Designing a minibinder against a PadR family regulator

An arginine on a loop, with a long side chain to pack against and a charged tip to pair with, was the most distinctive residue of this site. It belonged to the target, a PadR family transcriptional regulator from Halobacteriales, or possibly one domain of it. All structures and binding effects here were predictions from computer-built interfaces, not measurements.

Target sequence: MLEFTSFQRDLLFVIAGSERASGQEVKAELEDSTGESILPGQLYPNLDELHEAGLLRKSNRDGRTNDYALTECGREVLAELCRWQCAHAQTEEFSDVQVPEY

Starting minibinder, 92 residues: QFNISAEEFYKVMMGPNADEEKIAKVISKMSLEEIASITAIAEYEGGGPDIDEALDYLDYYFNLLNDKGIVKVSDEEKKKYRKVIDDFYDQQ

Here is the predicted structure of the unmutated complex.
Amino acid sequence: MLEFTSFQRDLLFVIAGSERASGQEVKAELEDSTGESILPGQLYPNLDELHEAGLLRKSNRDGRTNDYALTECGREVLAELCRWQCAHAQTEEFSDVQVPEY
Amino acid sequence: QFNISAEEFYKVMMGPNADEEKIAKVISKMSLEEIASITAIAEYEGGGPDIDEALDYLDYYFNLLNDKGIVKVSDEEKKKYRKVIDDFYDQQ
Repeated sequence: MLEFTSFQRDLLFVIAGSERASGQEVKAELEDSTGESILPGQLYPNLDELHEAGLLRKSNRDGRTNDYALTECGREVLAELCRWQCAHAQTEEFSDVQVPEY
Repeated sequence: QFNISAEEFYKVMMGPNADEEKIAKVISKMSLEEIASITAIAEYEGGGPDIDEALDYLDYYFNLLNDKGIVKVSDEEKKKYRKVIDDFYDQQ
């Protein structure tokens, strides 16, 4: 059973939006989106954990900088999460709040 | 010249859940040049090579010095010592 924290989920989404990103690029985007500082001791161990779980591909950009990208498995995990959220958002409570067509 | 070895620095200062007060105490006794040098060496030998990680820790340490009012680190000094780390990785 694959489990990840809300922080790890946010890392996956940020990386999905960037196609591939360095640790500093991921950090900057997430800090900009949330308004909160992210410590390197929080960031880098979680990126490694997601990589070891098979959700991220880790590659070396130029011999000294690592880049992260979603694996096929990572993309599928996010797609399932998105489908689950959409299914639970299809209630009458939200239908009145809609929602431009495009 | 460091008061702490690079191996010890990596284990104590660059791990998950590092104690911020302990970090501040250690770096307050070091020059900016010493902080930059040991950060690069510790990351390279302990976890490396990933320069982004070293640069992120450097930024964190300099911001911590500023936030605690221990040493005022200017933007120009931050840029200078990021280059010191960059040059270190180029020489490896």

That arginine, Arg64, shared its stretch of chain with Thr65 and Asn66, while target helices supplied Gln24, Pro40, Tyr44 and Pro45. The binder faced them mainly with its fourth helix and the preceding loop. Each trial mutated the best design so far, called the parent.

Trial 1 combined Pro49Asn, Asp50His and Glu53Val. In the binder's loop, Pro49 had grazed the target around Arg64 and Asp50 had rested against Asn66, while Glu53 in helix 4 lay on target Tyr44. The variant ranked worse than the parent. His50 hydrogen-bonded to Asn66 and Val53 still met Tyr44, but Asn49 found no lasting partner and binder Asp52 stopped packing against target Gln24. The new bonding apparently did not offset the losses.

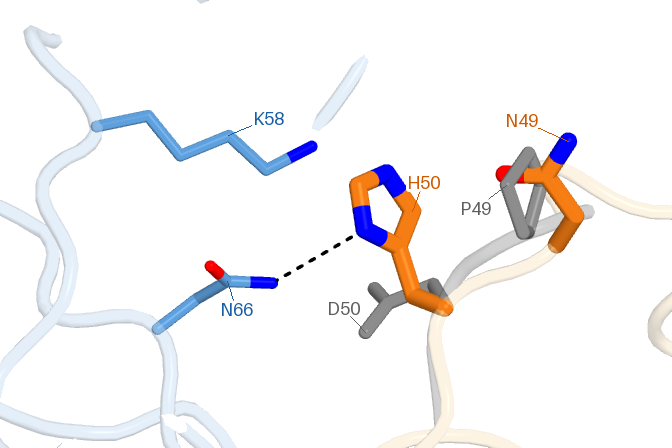
Asp50His and Pro49Asn near target Lys58 and Asn66, with the old binder laid onto the new pose, old side chains gray, new ones orange and target residues blue. Dashes in these pictures mark polar contacts in a single prediction; the text follows the consensus of the predictions, so the two can differ.

Trial 2 paired Asp50Gln, beside target Asn66, with Leu55His, at a helix 4 position that had brushed target Gln24. The modelled interaction became much weaker. The binder could not be placed reliably, so no contacts were available to explain the drop.

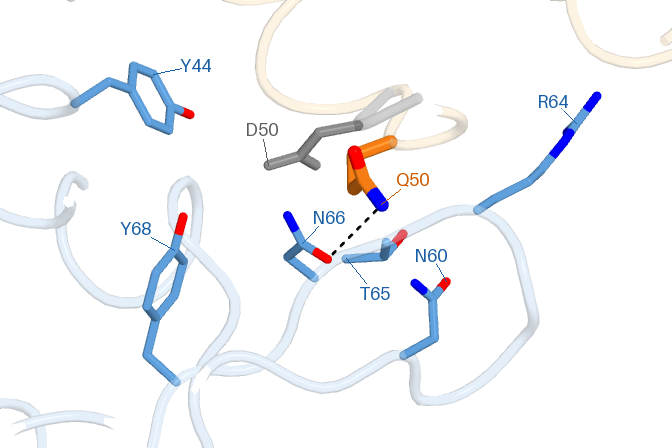
Asp50Gln among target Tyr44, Arg64, Thr65 and Asn66.

In trial 3, Asp50Pro replaced the same aspartate, and Tyr89Phe altered a helix 5 tyrosine that had leaned on target Arg64. The design scored below the parent. Pro50 only skimmed target residues 64 to 66, and Phe89 made no consistent contact. Looser packing at either position could have been responsible.

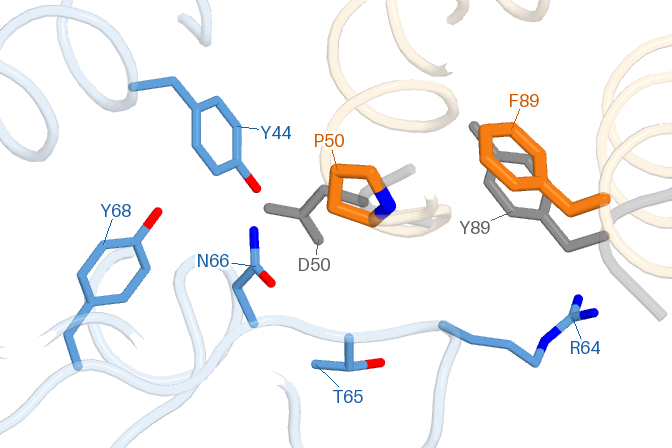
Asp50Pro and Tyr89Phe with target Arg64, Thr65 and Asn66.

Trial 4 made Pro16Arg, Asp50Leu and Asp56Arg. Pro16 had sat against target Pro45 and Asp50 against Asn66. Asp56, in helix 4, had hydrogen-bonded to target Gln24 and Tyr44 and touched Pro40. This variant ranked far worse, and no dependable binding arrangement emerged. Reversing the charge at position 56, near target Lys27, was one plausible cause.

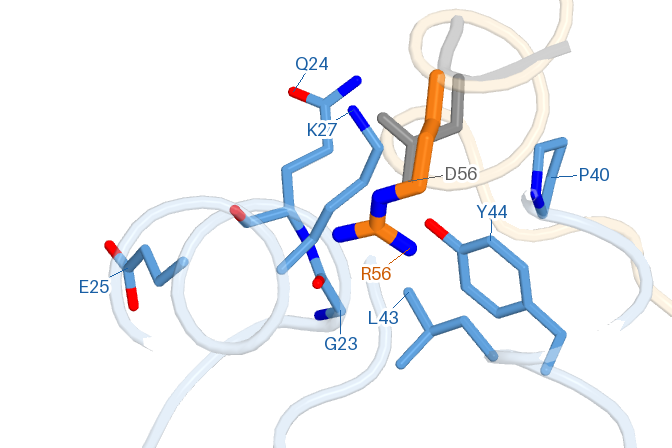
Asp56Arg laid onto the earlier pose, near target Gln24, Lys27, Pro40 and Tyr44.

Trial 5 introduced Asp52Trp and Asp56Val in helix 4. Both aspartates had contacted target Gln24 and Tyr44, and Asp52 had also hydrogen-bonded to target Ser22. Predicted binding weakened sharply, leaving the binder's position uncertain. A valine side chain cannot reproduce the hydrogen bonds of Asp56, but this trial could not apportion the loss between the mutations.

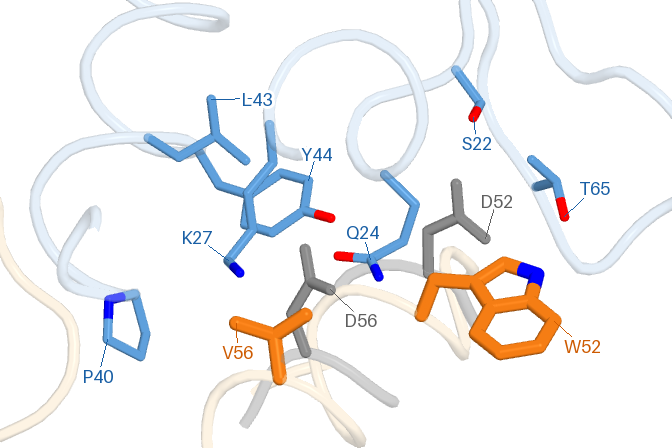
Asp56Val and Asp52Trp with target Ser22, Gln24, Lys27 and Tyr44.

Trial 6 brought together Asp50Gly, Arg82Lys and Tyr89Glu. Asp50 and Tyr89 had met target Asn66 and Arg64 respectively, while Arg82 had no regular partner. The result fell far below the parent, without a trustworthy model of the complex. A more flexible loop and the missing aromatic ring may both have contributed.

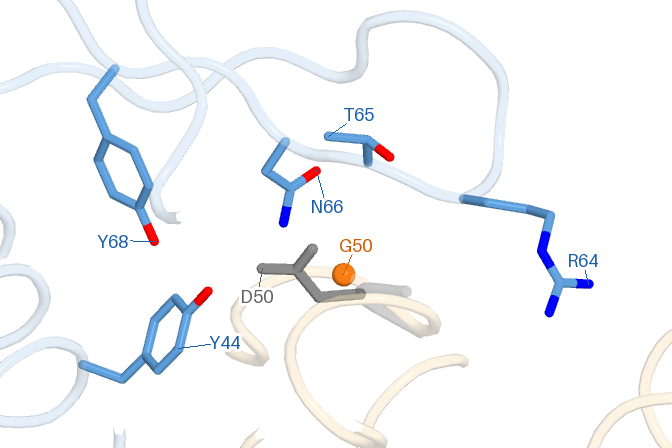
Asp50Gly beside target Tyr44, Arg64, Thr65 and Asn66.

Trial 7 tested Ala6Glu, Tyr60Phe and Asp86Glu. Ala6 had made no stable contact, Tyr60 had covered target Leu39 and Pro40, and Asp86 had formed a salt bridge with target Arg64. The ranking was about the same, and the parent stayed. Phe60 preserved the packing, suggesting that a ring sufficed on this nonpolar patch. Glu86 only grazed Arg64, while the backbone of binder Gly48 gained a hydrogen bond to target Asn66.

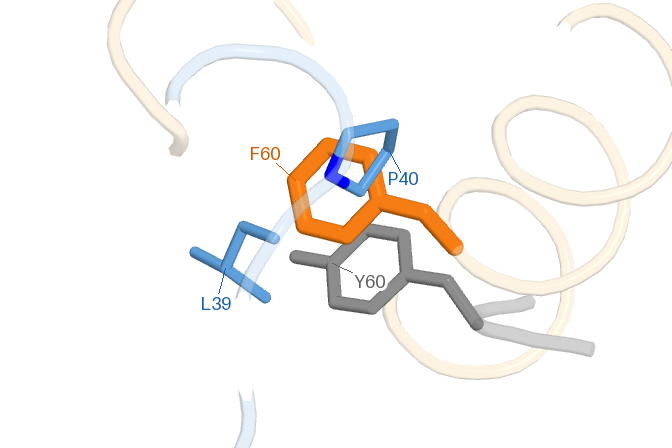
Tyr60Phe with target Leu39 and Pro40.

Trial 8 changed helix 4 through Glu53Asn, Asp56Glu and Tyr60Met, where the old residues had together engaged target Gln24, Leu39, Pro40 and Tyr44. The modelled interaction got weaker. Asn53 stayed on Tyr44. Glu56 kept the bond to Gln24 and formed a salt bridge with target Lys27, but left Tyr44 and Pro40, and Met60 reached only Pro40. The shorter acid and the ring probably fitted this surface more closely.

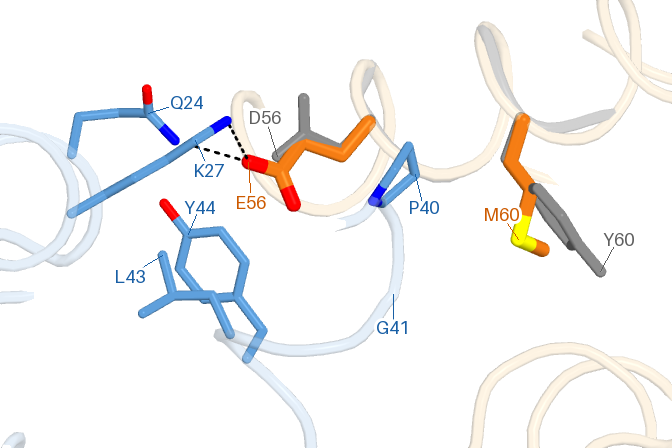
Asp56Glu and Tyr60Met near target Gln24, Lys27, Pro40 and Tyr44, with the old binder laid onto the new pose.

Trial 9 joined Asp50Pro, next to target Asn66, with Ile51Arg. Ile51 had packed against target Arg64 and shared a backbone-to-backbone hydrogen bond with it. The variant ranked worse and could not be docked with confidence. Repulsion between the arginines was a possible reason, though Pro50 had already appeared in a weaker design.

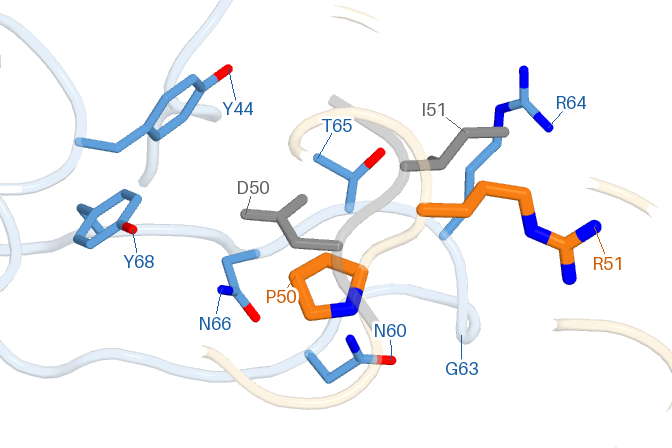
Asp50Pro and Ile51Arg with target Gly63, Arg64, Thr65 and Asn66.

Trial 10 carried Gly15Arg, Asp50Thr and Tyr57Gly. Gly15 had lightly touched target Gly41, Asp50 had met Asn66, and Tyr57 had lain against Pro40. The design scored far below the parent, and its placement was unresolved. Glycine at 57 removed a ring and may have destabilized helix 4, although its effect was not isolated.

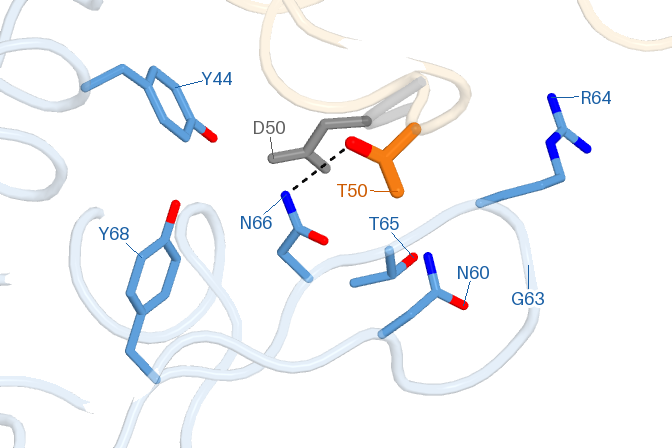
Asp50Thr among target Tyr44, Asn60, Arg64 and Asn66.

Trial 11 made Lys11Arg in helix 1 and Gly48Ser in the loop before helix 4. Neither old residue had held a steady contact in the parent. The modelled interaction got stronger, and this design became the parent. Ser48 hydrogen-bonded to target Asn66 through both backbone and side chain, whereas Arg11 remained unengaged. A small hydroxyl suits an amide partner, making serine the likelier contributor, though it was not tested alone.

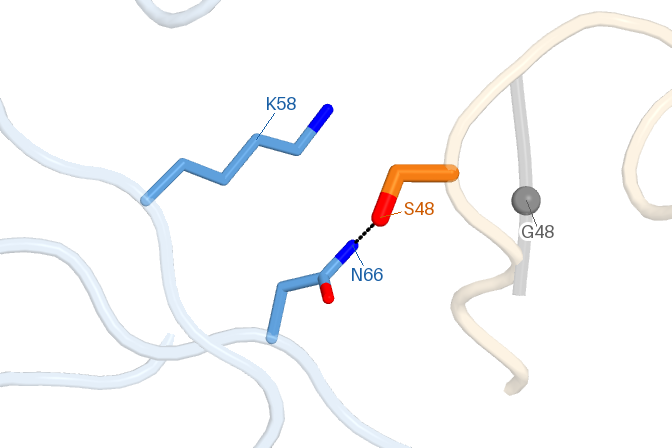
Gly48Ser near target Lys58 and Asn66, with the old binder laid onto the new pose.

Trial 12 placed Gly15Arg and Pro16Lys in the loop after helix 1. Gly15 had skimmed target Gly41 and Pro45, and Pro16 had rested on Pro45. The pair ranked better and was carried forward. Arg15 took over the packing on Pro45 and formed a salt bridge with target Asp48, while Lys16 had no settled contact in this model. Positive charge plausibly suited this acidic part of the target.

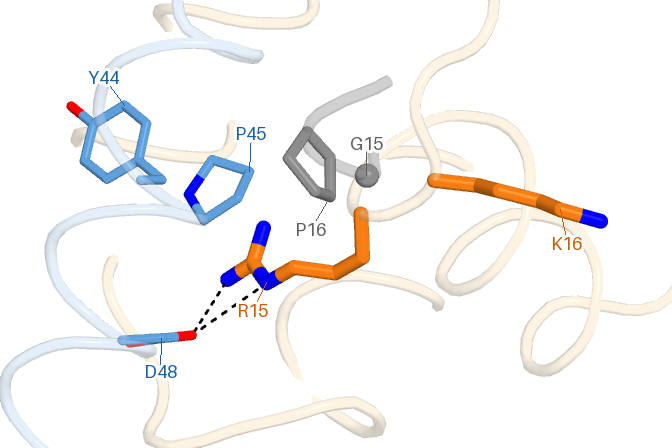
Pro16Lys and Gly15Arg near target Tyr44, Pro45 and Asp48, with the old binder laid onto the new pose.

Trial 13 used Asp50Ala and Glu53Gln to neutralize the acids lying against target Asn66 and Tyr44. It scored below the parent. Ala50 touched target Thr65, and Gln53 kept Tyr44 while bonding to Asn66. However, binder Ser48 and Pro49 lost hydrogen bonds to Asn66, and Asp86 lost its salt bridge to Arg64. These losses seemed to outweigh the new contacts.

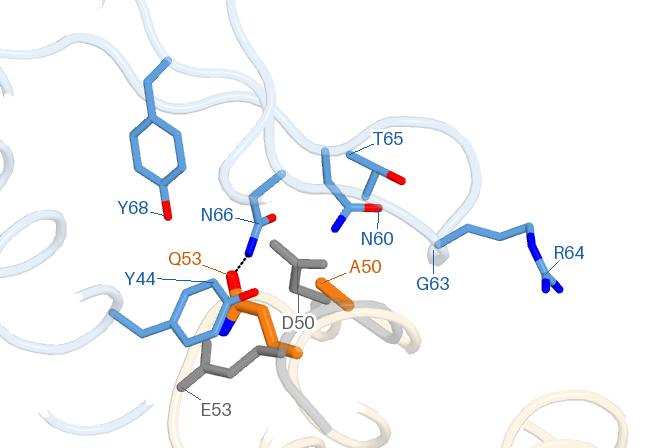
Asp50Ala and Glu53Gln with target Tyr44, Arg64, Thr65 and Asn66.

Trial 14 comprised Met14Leu, Arg15Asp and Ile51Tyr. Met14 had brushed target Pro45, Arg15 had engaged Pro45 and Asp48, and Ile51 had held Arg64. The predicted interaction was much weaker. Tyr51 kept both the backbone bond and the packing, but Leu14 and Asp15 had no lasting contacts, and binder Asp86 lost its salt bridge. Putting an acid near target Asp48 was a likely, though unproven, cause.

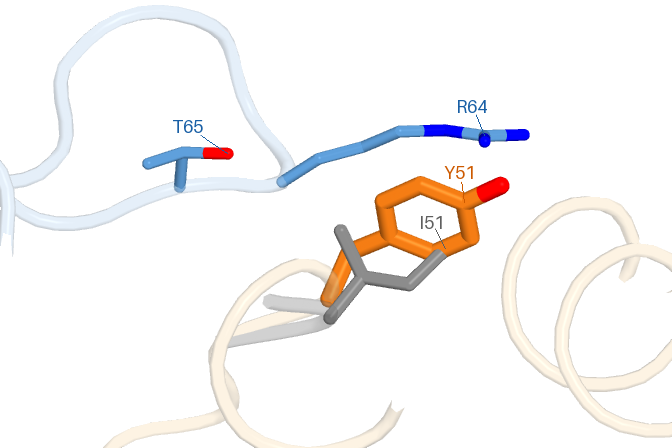
Ile51Tyr beside target Arg64 and Thr65.

Trial 15 paired Tyr57Phe with Asp90Ala. In this parent, Tyr57 lay over target Pro40 and Gly41 and hydrogen-bonded to the Pro40 backbone, while Asp90 in helix 5 formed a salt bridge with Arg64. The ranking hardly moved, so the parent was retained. Phe57 kept the packing and Ala90 lost touch with the target, suggesting that both polar interactions were dispensable here.

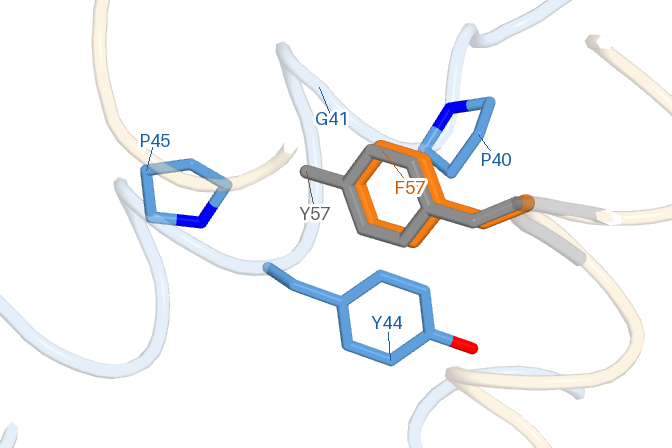
Tyr57Phe with target Pro40, Gly41, Tyr44 and Pro45.

Trial 16 introduced Tyr10Arg, Asp52Trp and Asp86Glu. Tyr10 had grazed target Asp48, Asp52 by now only packed against Gln24, and Asp86 had paired with Arg64. The variant scored above the parent and replaced it. Trp52 spanned target Gln24 and Thr65 and hydrogen-bonded to Thr65, while Arg10 and Glu86 made little or no contact. Binder Pro49 switched its backbone bond from target Asn66 to Asn60, and Asp50 bonded to the Asn66 backbone. The indole, offering a broad face and a hydrogen-bond donor, probably helped. Its different fate in trial 5 may have reflected Asp56Val or the earlier parent.

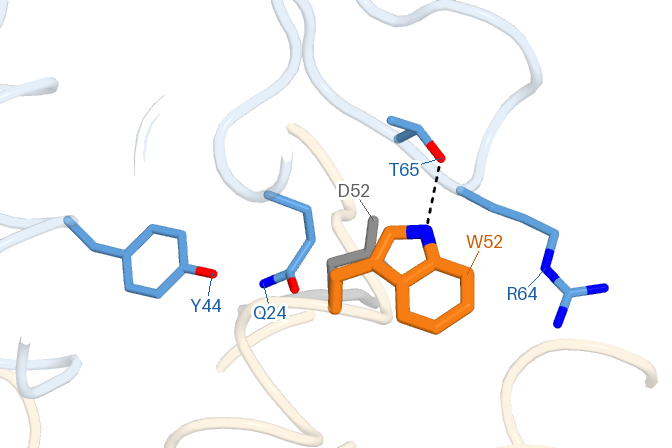
Asp52Trp among target Gln24, Tyr44, Arg64 and Thr65.

Trial 17 tested Arg15Tyr and Glu53Asp. In the new parent, Arg15 only brushed target Gly41 and Pro45, and Glu53 still lay on Tyr44. The design ranked far worse. Both replacements made much the same contacts as before, so the contacts did not explain the result.

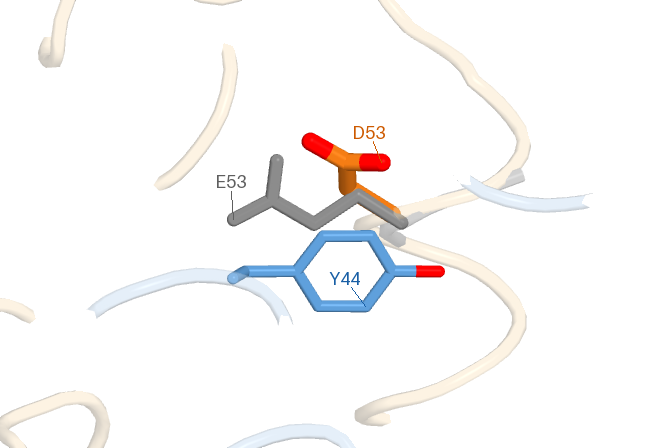
Glu53Asp beside target Tyr44.

Trial 18 combined Pro49Gly with the reversion Trp52Asp. Pro49 had bonded through its backbone to target Asn60, and Trp52 had bridged Gln24 and Thr65. The modelled interaction weakened greatly. Gly49 merely grazed target Arg64, and Asp52 retained only Gln24. Binder Asp50 also lost its bond to Asn66, and Asp56 its packing on Pro40. This fitted a role for the tryptophan, although a loosened loop could also have been costly.

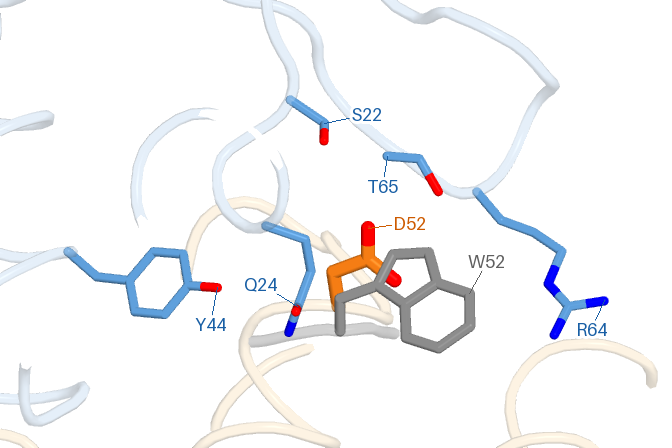
Trp52Asp with target Ser22, Gln24, Tyr44 and Thr65.

The best design overall came from trial 16 and ranked far better than the start, with a confidently predicted interface. It carried Tyr10Arg, Lys11Arg, Gly15Arg, Pro16Lys, Gly48Ser, Asp52Trp and Asp86Glu.

Final sequence: QFNISAEEFRRVMMRKNADEEKIAKVISKMSLEEIASITAIAEYEGGSPDIWEALDYLDYYFNLLNDKGIVKVSDEEKKKYRKVIEDFYDQQ

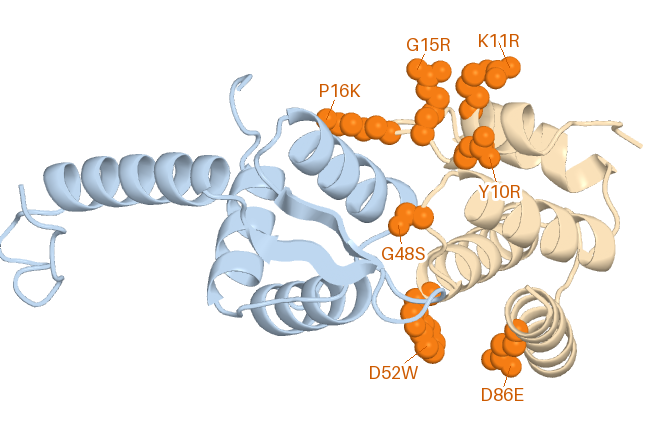
The whole final complex, with the target pale blue, the binder pale orange and side chains that differ from the start as orange spheres.

The predictions favored an interface carried by binder helix 4 and its preceding loop. In the loop, they favored a small hydroxyl at 48, proline at 49 and aspartate at 50, facing target Asn60, Thr65 and Asn66. In the helix, they favored isoleucine at 51 against target Arg64, tryptophan at 52 across Gln24 and Thr65, glutamate at 53 on Tyr44, and a short acid at 56 among Gln24, Lys27 and Tyr44. Either tyrosine or phenylalanine served at 57 and 60, around target Pro40.

Basic residues were favored at binder positions 15 and 16, though their contacts shifted between models. In the final complex it was Lys16 that lay on target Pro45, hydrogen-bonded to Asn46 and paired with Glu49. Individual salt bridges from helix 5 to target Arg64 appeared less important.

The predictions disfavored designs that replaced binder Asp50, Ile51, Glu53 or Asp56, removed a ring at 57 or 60, or gave up Arg15 or Trp52 once these were present. Since every such mutation came with others, these were patterns across designs and did not establish the cost of any single change.